Side-chain replacements in a nanobody designed against a MutS-like N-terminal domain

The target is a DNA mismatch repair protein MutS-like N-terminal domain-containing protein from a Phycisphaerales bacterium, and the sequence used may be just one domain of it.

Target sequence: MSNQVESVVDRLEALKREQGGAVLLFRLGDFYESFGTDALVVSQVCHVGRCSRPRVGWLAGIPYHRLDESVRRLQQAGYRVAVCQQETNEAGERVERWKSY

Starting nanobody (VHH): EVQLVESGGGLVQPGGSLRLSCAASGRIDSSYNMAWFRQAPGQEREFVAGINGVIDRTLYADSVRGRFTNSRDNSKNTLYLQMNSLRAEDTAVYYCAADEGLPLTDSELRSNYDYWGQGTLVTVSS

Computed backbone of the complex, before any changes:
């Protein structure tokens, strides 16, 4: 176990609570990924495919270049959105940042 | 008991191709993160490509993006690395690694792995 001590469901629920119930998007490679009920919302509202994964339930990804459009669609449907991605700080270090929309 | 066994290394000319295999056994399954790392002489081990077991997608190091393809055959529990357009700087010992973590960021996928293979040598030379 290298970087997780709790179930993925528990971790995702905690993160969602920390972000005020927003739809969560995680930058993983070339996609912004959503999980569980967020994935169902993203799939329907943003017109992206969804699939089932053993440890997270539903999964739906937004191609990275479509983020702005997808956030607008989610906001128009009444959802708040929070995005987690890595940024380089002023010291040149890669850090995780949450951005609310 | 968990084992990772790499194969497919060898000597190849610049511009050539090789396909590495990593056979996994024991309790490693399709939900594990699996990755290739490499280490050139005098250098630190570096991430090459990895499959995030949570989302079943591959992250590539920038230096190999577009040239290497990482894939997994779950029926054989084997991870593959197809290496095309090889360059001298790709010369290294390539290691297969696996982990049961739940990476929700690219940094987490690049980080500490619990299980490691013995490595297979790739030499790219005229």
């Amino acid at each position: 176990m290298s970087n997780q001590v709790e179930s993925v469901v528990d971790r995702l629920e905690a993160l969602k609570r920390e972000q005020g119930g927003a739809v969560l998007l995680f930058r993983l490679g070339d996609f912004y990924e959503s999980f569980g009920t967020d994935a169902l919302v993203v799939s329907q509202v943003c017109h992206v495919g969804r699939c089932s994964r053993p440890r997270v339930g539903w999964l739906a990804g937004i191609p990275y270049h479509r983020l702005d459009e997808s956030v607008r669609r989610l906001q128009q449907a009444g959802y708040r959105v929070a995005v987690c991605q890595q940024e380089t700080n002023e010291a040149g270090e890669r850090v995780e940042r949450w951005k609310s929309y | 008991e968990v084992q990772l066994v790499e194969s497919g290394g060898g000597l190849v000319q610049p511009g050539g191709s090789l396909r590495l295999s990593c056979a996994a056994s024991g309790r490693i399954d399709s939900s594990y993160n699996m990755a290739w790392f490499r280490q050139a002489p005098g250098q630190e081990r570096e991430f090459v490509a990895g499959i995030n077991g949570v989302i079943d997608r591959t992250l590539y190091a920038d230096s190999v993006r577009g040239r290497f393809t990482n894939s997994r055959d779950n029926s054989k529990n084997t991870l593959y690395l197809q290496m095309n357009s090889l360059r001298a700087e790709d010369t290294a010992v390539y290691y297969c690694a696996a982990d049961e973590g739940l990476p929700l960021t690219d940094s987490e996928l690049r980080s500490n792995y619990d299980y490691w293979g013995q490595g297979t040598l790739v030499t790219v030379s005229s």

The site combines a helix bearing target Val8, Arg11 and Leu12, strands bearing target Phe26, Leu28, Glu33, Phe35, Gln86 and Glu96, and the stretch from target Arg53 to Val56. The nanobody meets it mainly through CDR2 and CDR3. Numbering is sequential along each chain and follows no antibody scheme.

Every structure and effect on binding described here comes from computation, not experiment. Each candidate is built on the best design so far, called the baseline, and compared with it.

1. L102F replaces a CDR3 leucine that lies against target Val8 and Arg55 and makes a backbone hydrogen bond with target Arg11. When it is modeled, the complex is stabilized, and Phe102 enters the baseline. The ring keeps the Val8 contact and the Arg11 bond but leaves Arg55, while binder Ser107 gains a backbone hydrogen bond with target Gln86. These contacts do not clearly explain the gain.

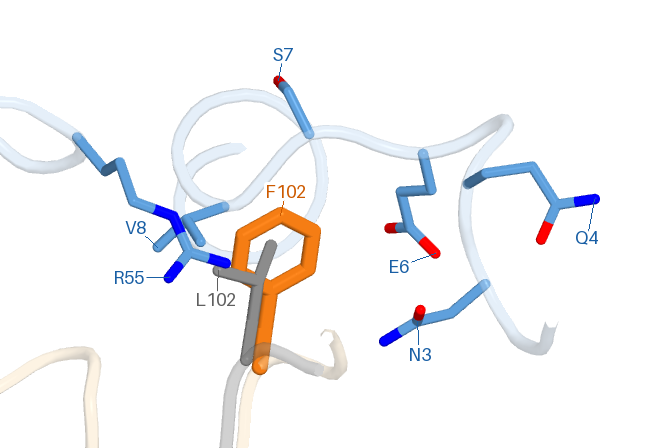
L102F is shown near target Val8 and Arg55, with the old side chain gray, the new one orange and target residues blue. Each close-up shows one of several predicted models, with close polar atoms joined by dashes; the discussion ignores those that don't recur across predictions.

2. D106N and E108I remove two CDR3 acids. Asp106 touches target Leu28 and hydrogen-bonds to the backbone of target Gly29; Glu108 forms a salt bridge with target Arg11, near the like-charged target Glu96. Next to the baseline, this candidate is predicted to bind far worse. It cannot be placed reliably, suggesting that at least one carboxylate helps anchor the loop.

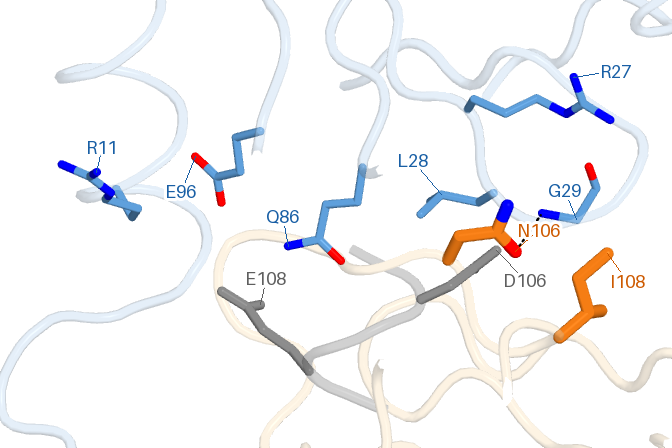
D106N and E108I are shown with target Arg11, Leu28, Gly29 and Glu96.

3. F102V and D114E alter the CDR3 ring beside target Val8 and a CDR3 aspartate without steady target contact. The pair is classed as roughly neutral for predicted affinity and is not retained. Val102 preserves the Val8 contact and the backbone bond to target Arg11, while Glu114 stays unengaged. Binder Gly53 and Ser107 lose backbone hydrogen bonds, but a ring at 102 appears dispensable in this setting.

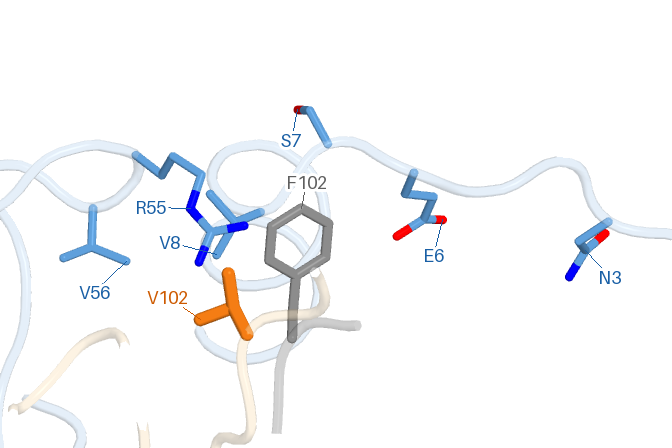
F102V is shown with target Val8, Arg55 and Val56.

4. Y115L replaces a CDR3 tyrosine that has no lasting contact with the target. Scoring suggests essentially unchanged binding, and the baseline stands. Leucine is equally uninvolved, as expected outside the interface.

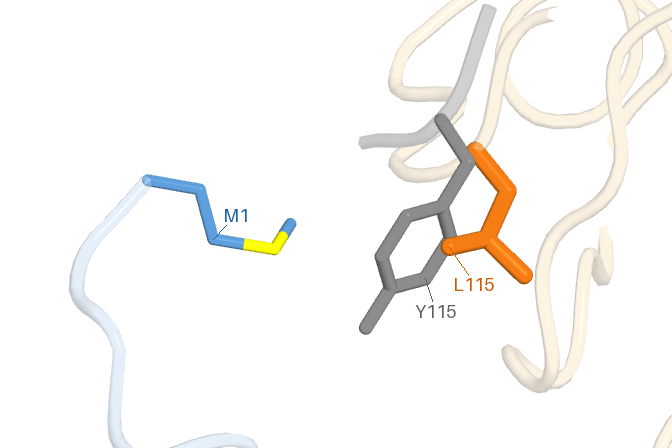
Y115L is shown with target Met1.

5. G53E and D56Y enlarge two CDR2 residues at target Arg53, with which Gly53 makes a backbone hydrogen bond and which Asp56 only grazes. Under these replacements, the interface is predicted to become far weaker. Tyr56 rests against Arg53, but Glu53 disengages, and binder Val54, Glu100 and Ser107 lose backbone hydrogen bonds. Added bulk may disturb the loop, though either replacement could be responsible.

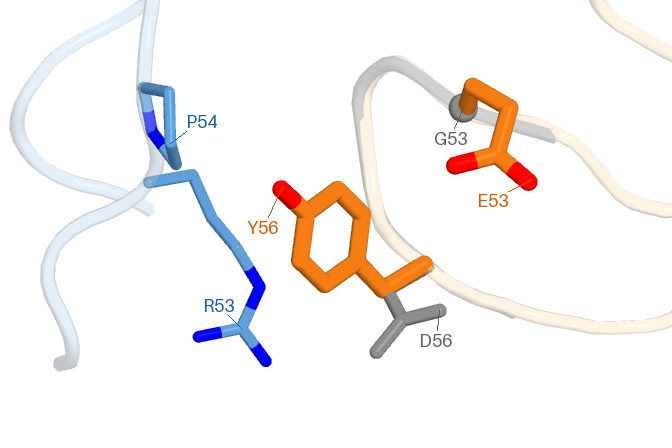
G53E and D56Y are shown with target Arg53 and Pro54.

6. R110P removes a CDR3 arginine lying close to the like-charged target Arg94. Once it is in the sequence, predicted affinity is far lower. No dependable binding mode emerges. Any relief of repulsion is presumably outweighed by losing the arginine or by proline's constraint on the backbone.

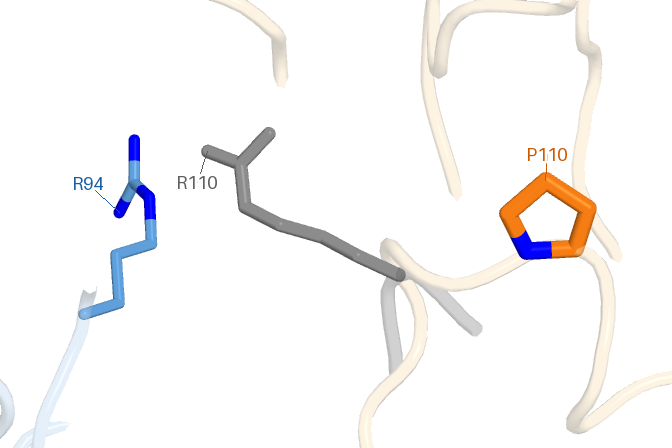
R110P is shown near target Arg94, with the candidate superposed on the earlier design's pose.

7. N52K replaces a CDR2 asparagine at the margin of target Leu28. When it is modeled, the complex is greatly destabilized. The nanobody's position becomes uncertain, perhaps because a long, charged side chain is hard to accommodate beside this hydrophobic patch.

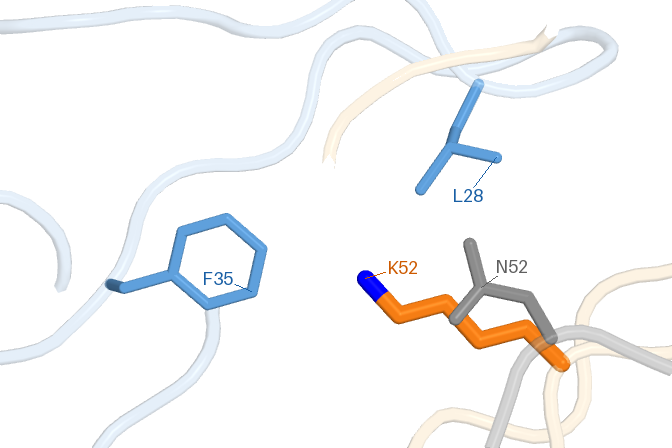
N52K is shown with target Leu28 and Phe35.

8. G101V and F102Y alter CDR3 neighbors: the glycine brushes target Arg55, and the phenylalanine meets target Val8 and Arg11. This candidate is predicted to bind far worse than the baseline. The pose shifts, Val101 makes no steady contact, and Tyr102 keeps Val8 but loses the Arg11 bond. Backbone hydrogen bonds from binder Gly53, Glu100 and Ser107 also vanish. Either valine's branching or tyrosine's hydroxyl might displace the loop.

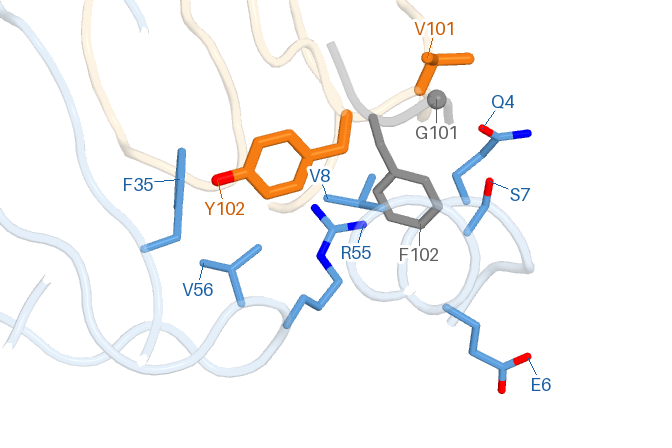
G101V and F102Y are shown with target Val8, Phe35 and Arg55.

9. N52Q in CDR2 and P103A in CDR3 replace residues that only skim target Leu28. The pair is classed as affinity-enhancing in the prediction, and both join the baseline. Gln52 now sits against Leu28, as does binder Arg57, while Ala103 remains peripheral. Binder Phe102 reaches target Phe35, and binder Asp106 forms a backbone-to-backbone hydrogen bond with target Arg27, although binder Gly53 and Ser107 lose their backbone bonds. Glutamine may supply reach without lysine's charge, but removing proline could matter as much.

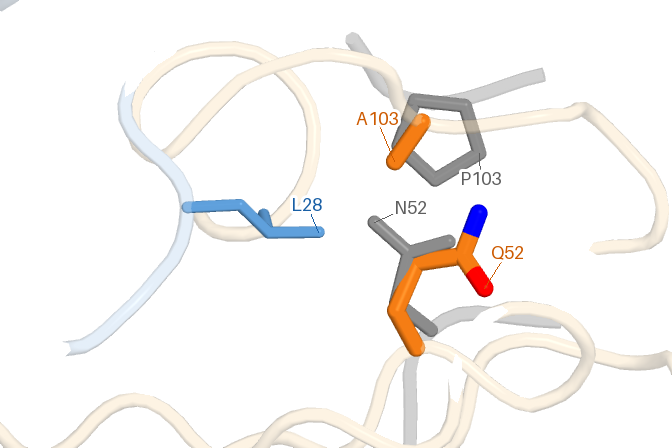
N52Q and P103A are shown with target Leu28.

10. I55R replaces the CDR2 isoleucine nestled among target Leu28, Glu33, Phe35 and Leu59. Scoring suggests far poorer binding. No trustworthy pose remains. Despite the nearby glutamate, this largely nonpolar pocket probably accommodates neither arginine's length nor its charge.

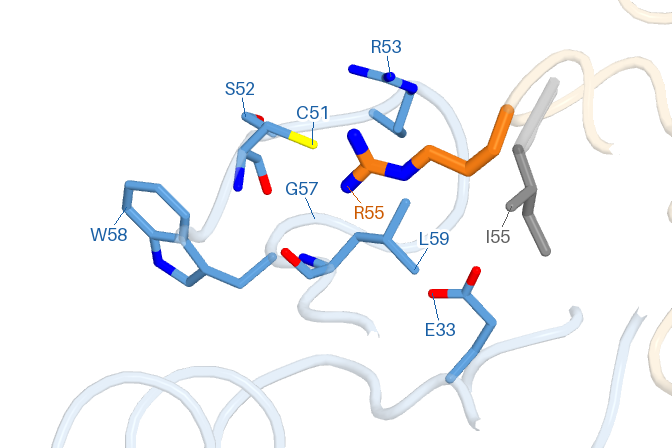
I55R is shown near target Glu33, Arg53 and Leu59, with the candidate overlaid on the earlier design's pose.

11. T105Q and R110K fall in CDR3. Thr105 touches and hydrogen-bonds to target Glu96, while Arg110, still near target Arg94, now hydrogen-bonds to target Gln86. Under this pair, the interface is expected to become far weaker. The model cannot settle on a placement. Polarity and charge are conserved, so the exact geometry of one or both side chains probably matters.

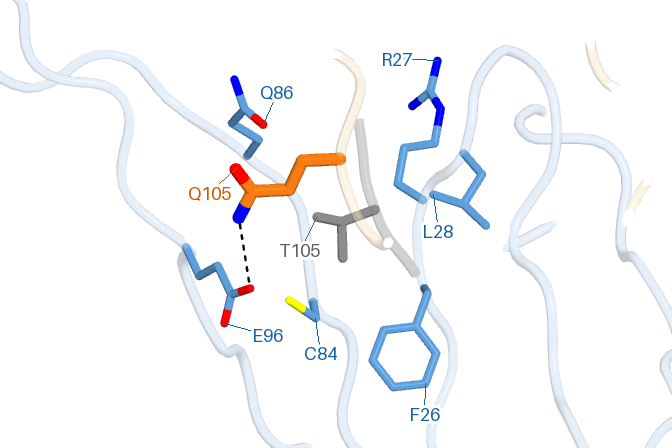
T105Q is shown with target Phe26, Gln86 and Glu96.

12. D99T replaces a CDR3 aspartate with no persistent target contact. With it in the sequence, predicted affinity is about the same, and the baseline is kept. Threonine also stays clear of the target, suggesting that this charge contributes little.

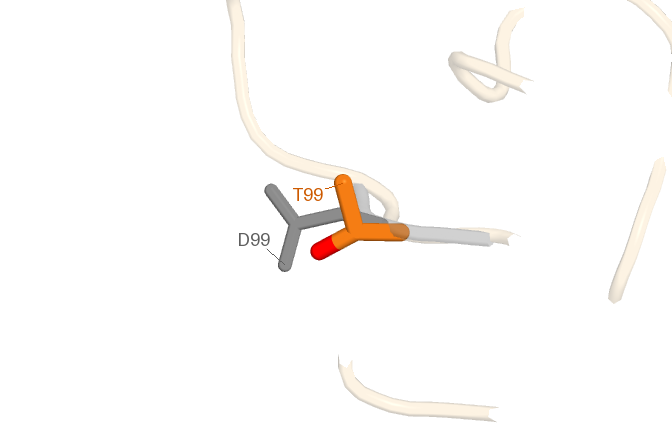
D99T is shown with no target residue close enough to draw.

13. V54Q and F102W change both loops. In CDR2, Val54 touches target Arg53 and Pro54, with a backbone hydrogen bond to the former; in CDR3, Phe102 now contacts target Val8, Phe35, Arg55 and Val56. When the pair is modeled, the complex is destabilized. Both positions keep their backbone bonds, but Gln54 loses valine's packing and Trp102 leaves Phe35 and Arg55. Binder Ile55 also leaves Phe35, and binder Glu100 loses its bond to Arg55. Looser packing at either position may be the cause.

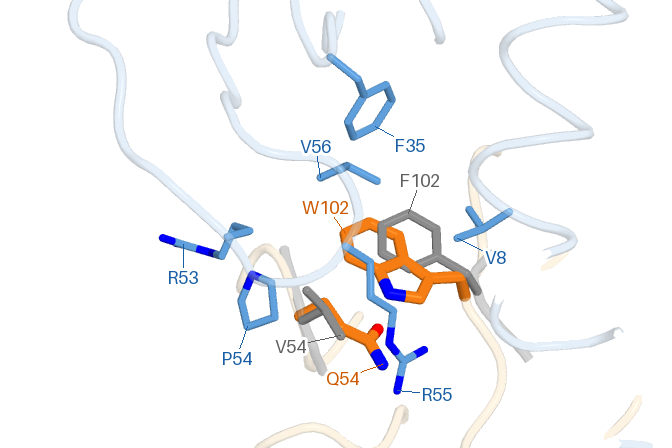
V54Q and F102W are shown with target Val8, Phe35, Arg53 and Pro54.

14. I55L alters the CDR2 residue in the pocket of target Leu28, Glu33, Phe35 and Leu59, and S107V alters a CDR3 serine lying against target Gln86 and Glu96. Relative to the baseline, predicted binding is far worse. No convincing complex forms. The pocket may require isoleucine's shape, or valine may crowd its polar neighbors.

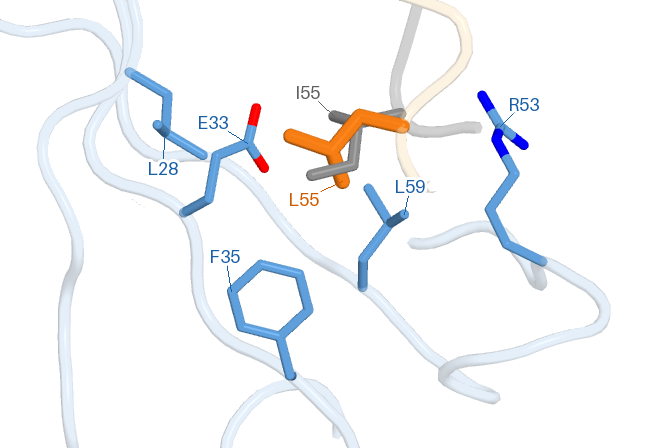
I55L is shown with target Leu28, Glu33, Phe35 and Leu59.

15. G101K and S107G replace the CDR3 glycine at the edge of target Arg55 and the serine against target Gln86 and Glu96. The candidate is classed as raising predicted affinity and becomes the baseline. Both new residues make only glancing contact, but binder Arg110 now lies against target Arg94. Glycine may let the loop settle, although its effect cannot be separated from lysine's.

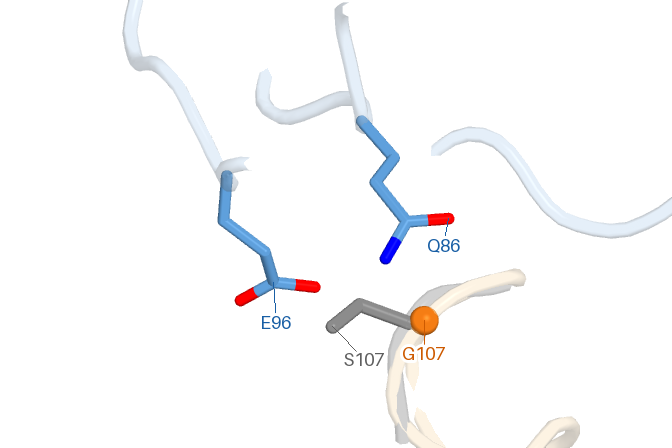
S107G is shown with target Gln86 and Glu96.

16. R57I removes a CDR2 arginine that contacts target Leu28 and Phe31 and forms a salt bridge with target Glu33. F102L returns the CDR3 ring, set among target Val8, Phe35, Arg55 and Val56, to leucine. Scoring suggests far poorer binding. Ile57 retains only Leu28, and Leu102 only Val8. Binder Val54 gains contact with target Val56, but the salt bridge from framework Arg65 to target Asp30 disappears, as does some packing by binder Asp106 and Leu109. Losses in both loops probably contribute.

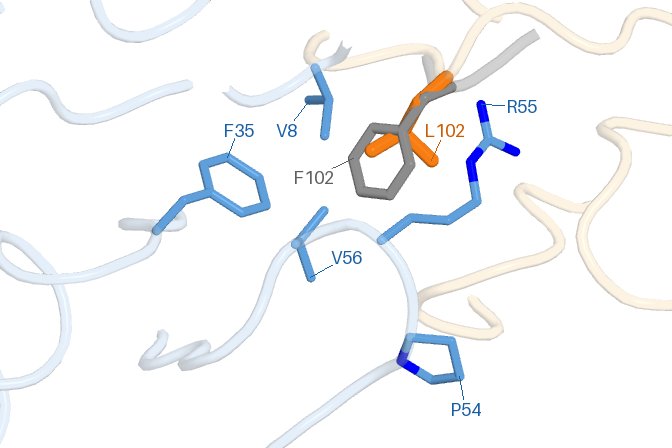
F102L is shown with target Val8, Phe35, Arg55 and Val56.

17. L104I alters the CDR3 leucine seated among target Arg11, Leu12, Phe26 and Phe35, while G107S restores serine where glycine skirts target Gln86 and Glu96. Under these replacements, the interface is predicted to become far weaker. Ile104 no longer reaches Leu12. Ser107 touches and hydrogen-bonds to Gln86, but binder Arg110 loses its packing with target Arg94. Since earlier baselines tolerate serine, isoleucine's different branching is the likelier cause, though it is not tested alone.

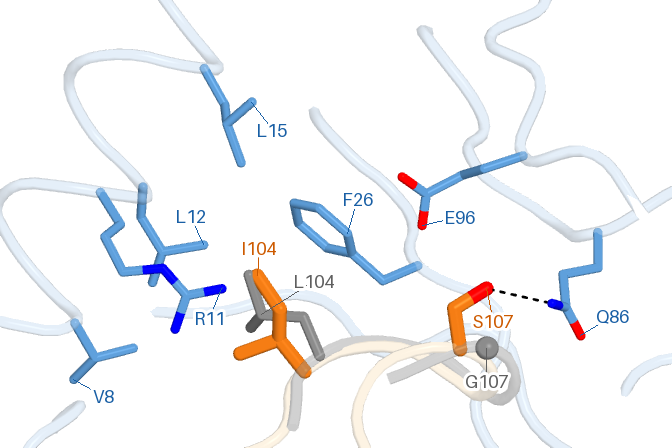
L104I and G107S are shown with target Leu12, Phe26, Gln86 and Glu96.

The best design overall is candidate 15, which carries N52Q, G101K, L102F, P103A and S107G. It is predicted to bind far better than the starting nanobody, through a confidently modeled interface.

Final sequence: EVQLVESGGGLVQPGGSLRLSCAASGRIDSSYNMAWFRQAPGQEREFVAGIQGVIDRTLYADSVRGRFTNSRDNSKNTLYLQMNSLRAEDTAVYYCAADEKFALTDGELRSNYDYWGQGTLVTVSS

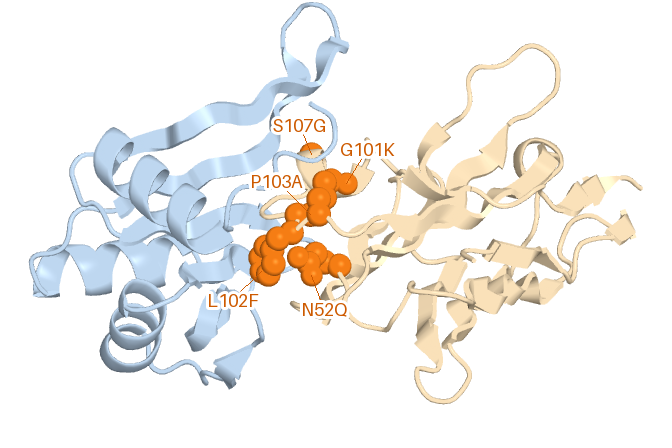
The final complex is shown with the target pale blue, the binder pale orange and side chains that differ from the start as orange spheres.

For this target, the predictions favor closely fitted nonpolar side chains around target Leu28 and Phe35: binder Ile55 in the pocket extending to target Leu59, Leu104 reaching target Leu12, and Phe102 beside target Val8, where valine appears tolerated on an earlier baseline. Neutral Gln52 and nonpolar Val54 complete the packing.

Around this core, the favored design keeps salt bridges from binder Arg57, Arg65 and Glu108 to target Glu33, Asp30 and Arg11, respectively. Binder Thr105, Asp106 and Arg110 supply hydrogen bonds to target Glu96, the target backbone at Arg27 and Gly29, and target Gln86. Ala103, Gly107 and Lys101 are favored in their tested pairings, while binder positions 99, 114 and 115 appear permissive.

The predictions argue against lysine at binder position 52, arginine at 55 and proline at 110. On the weaker evidence of paired replacements, they also discourage added bulk at 53 or 56, rings larger than phenylalanine at 102, removal of the salt bridges, and even conservative exchanges at 55, 104, 105 and 110.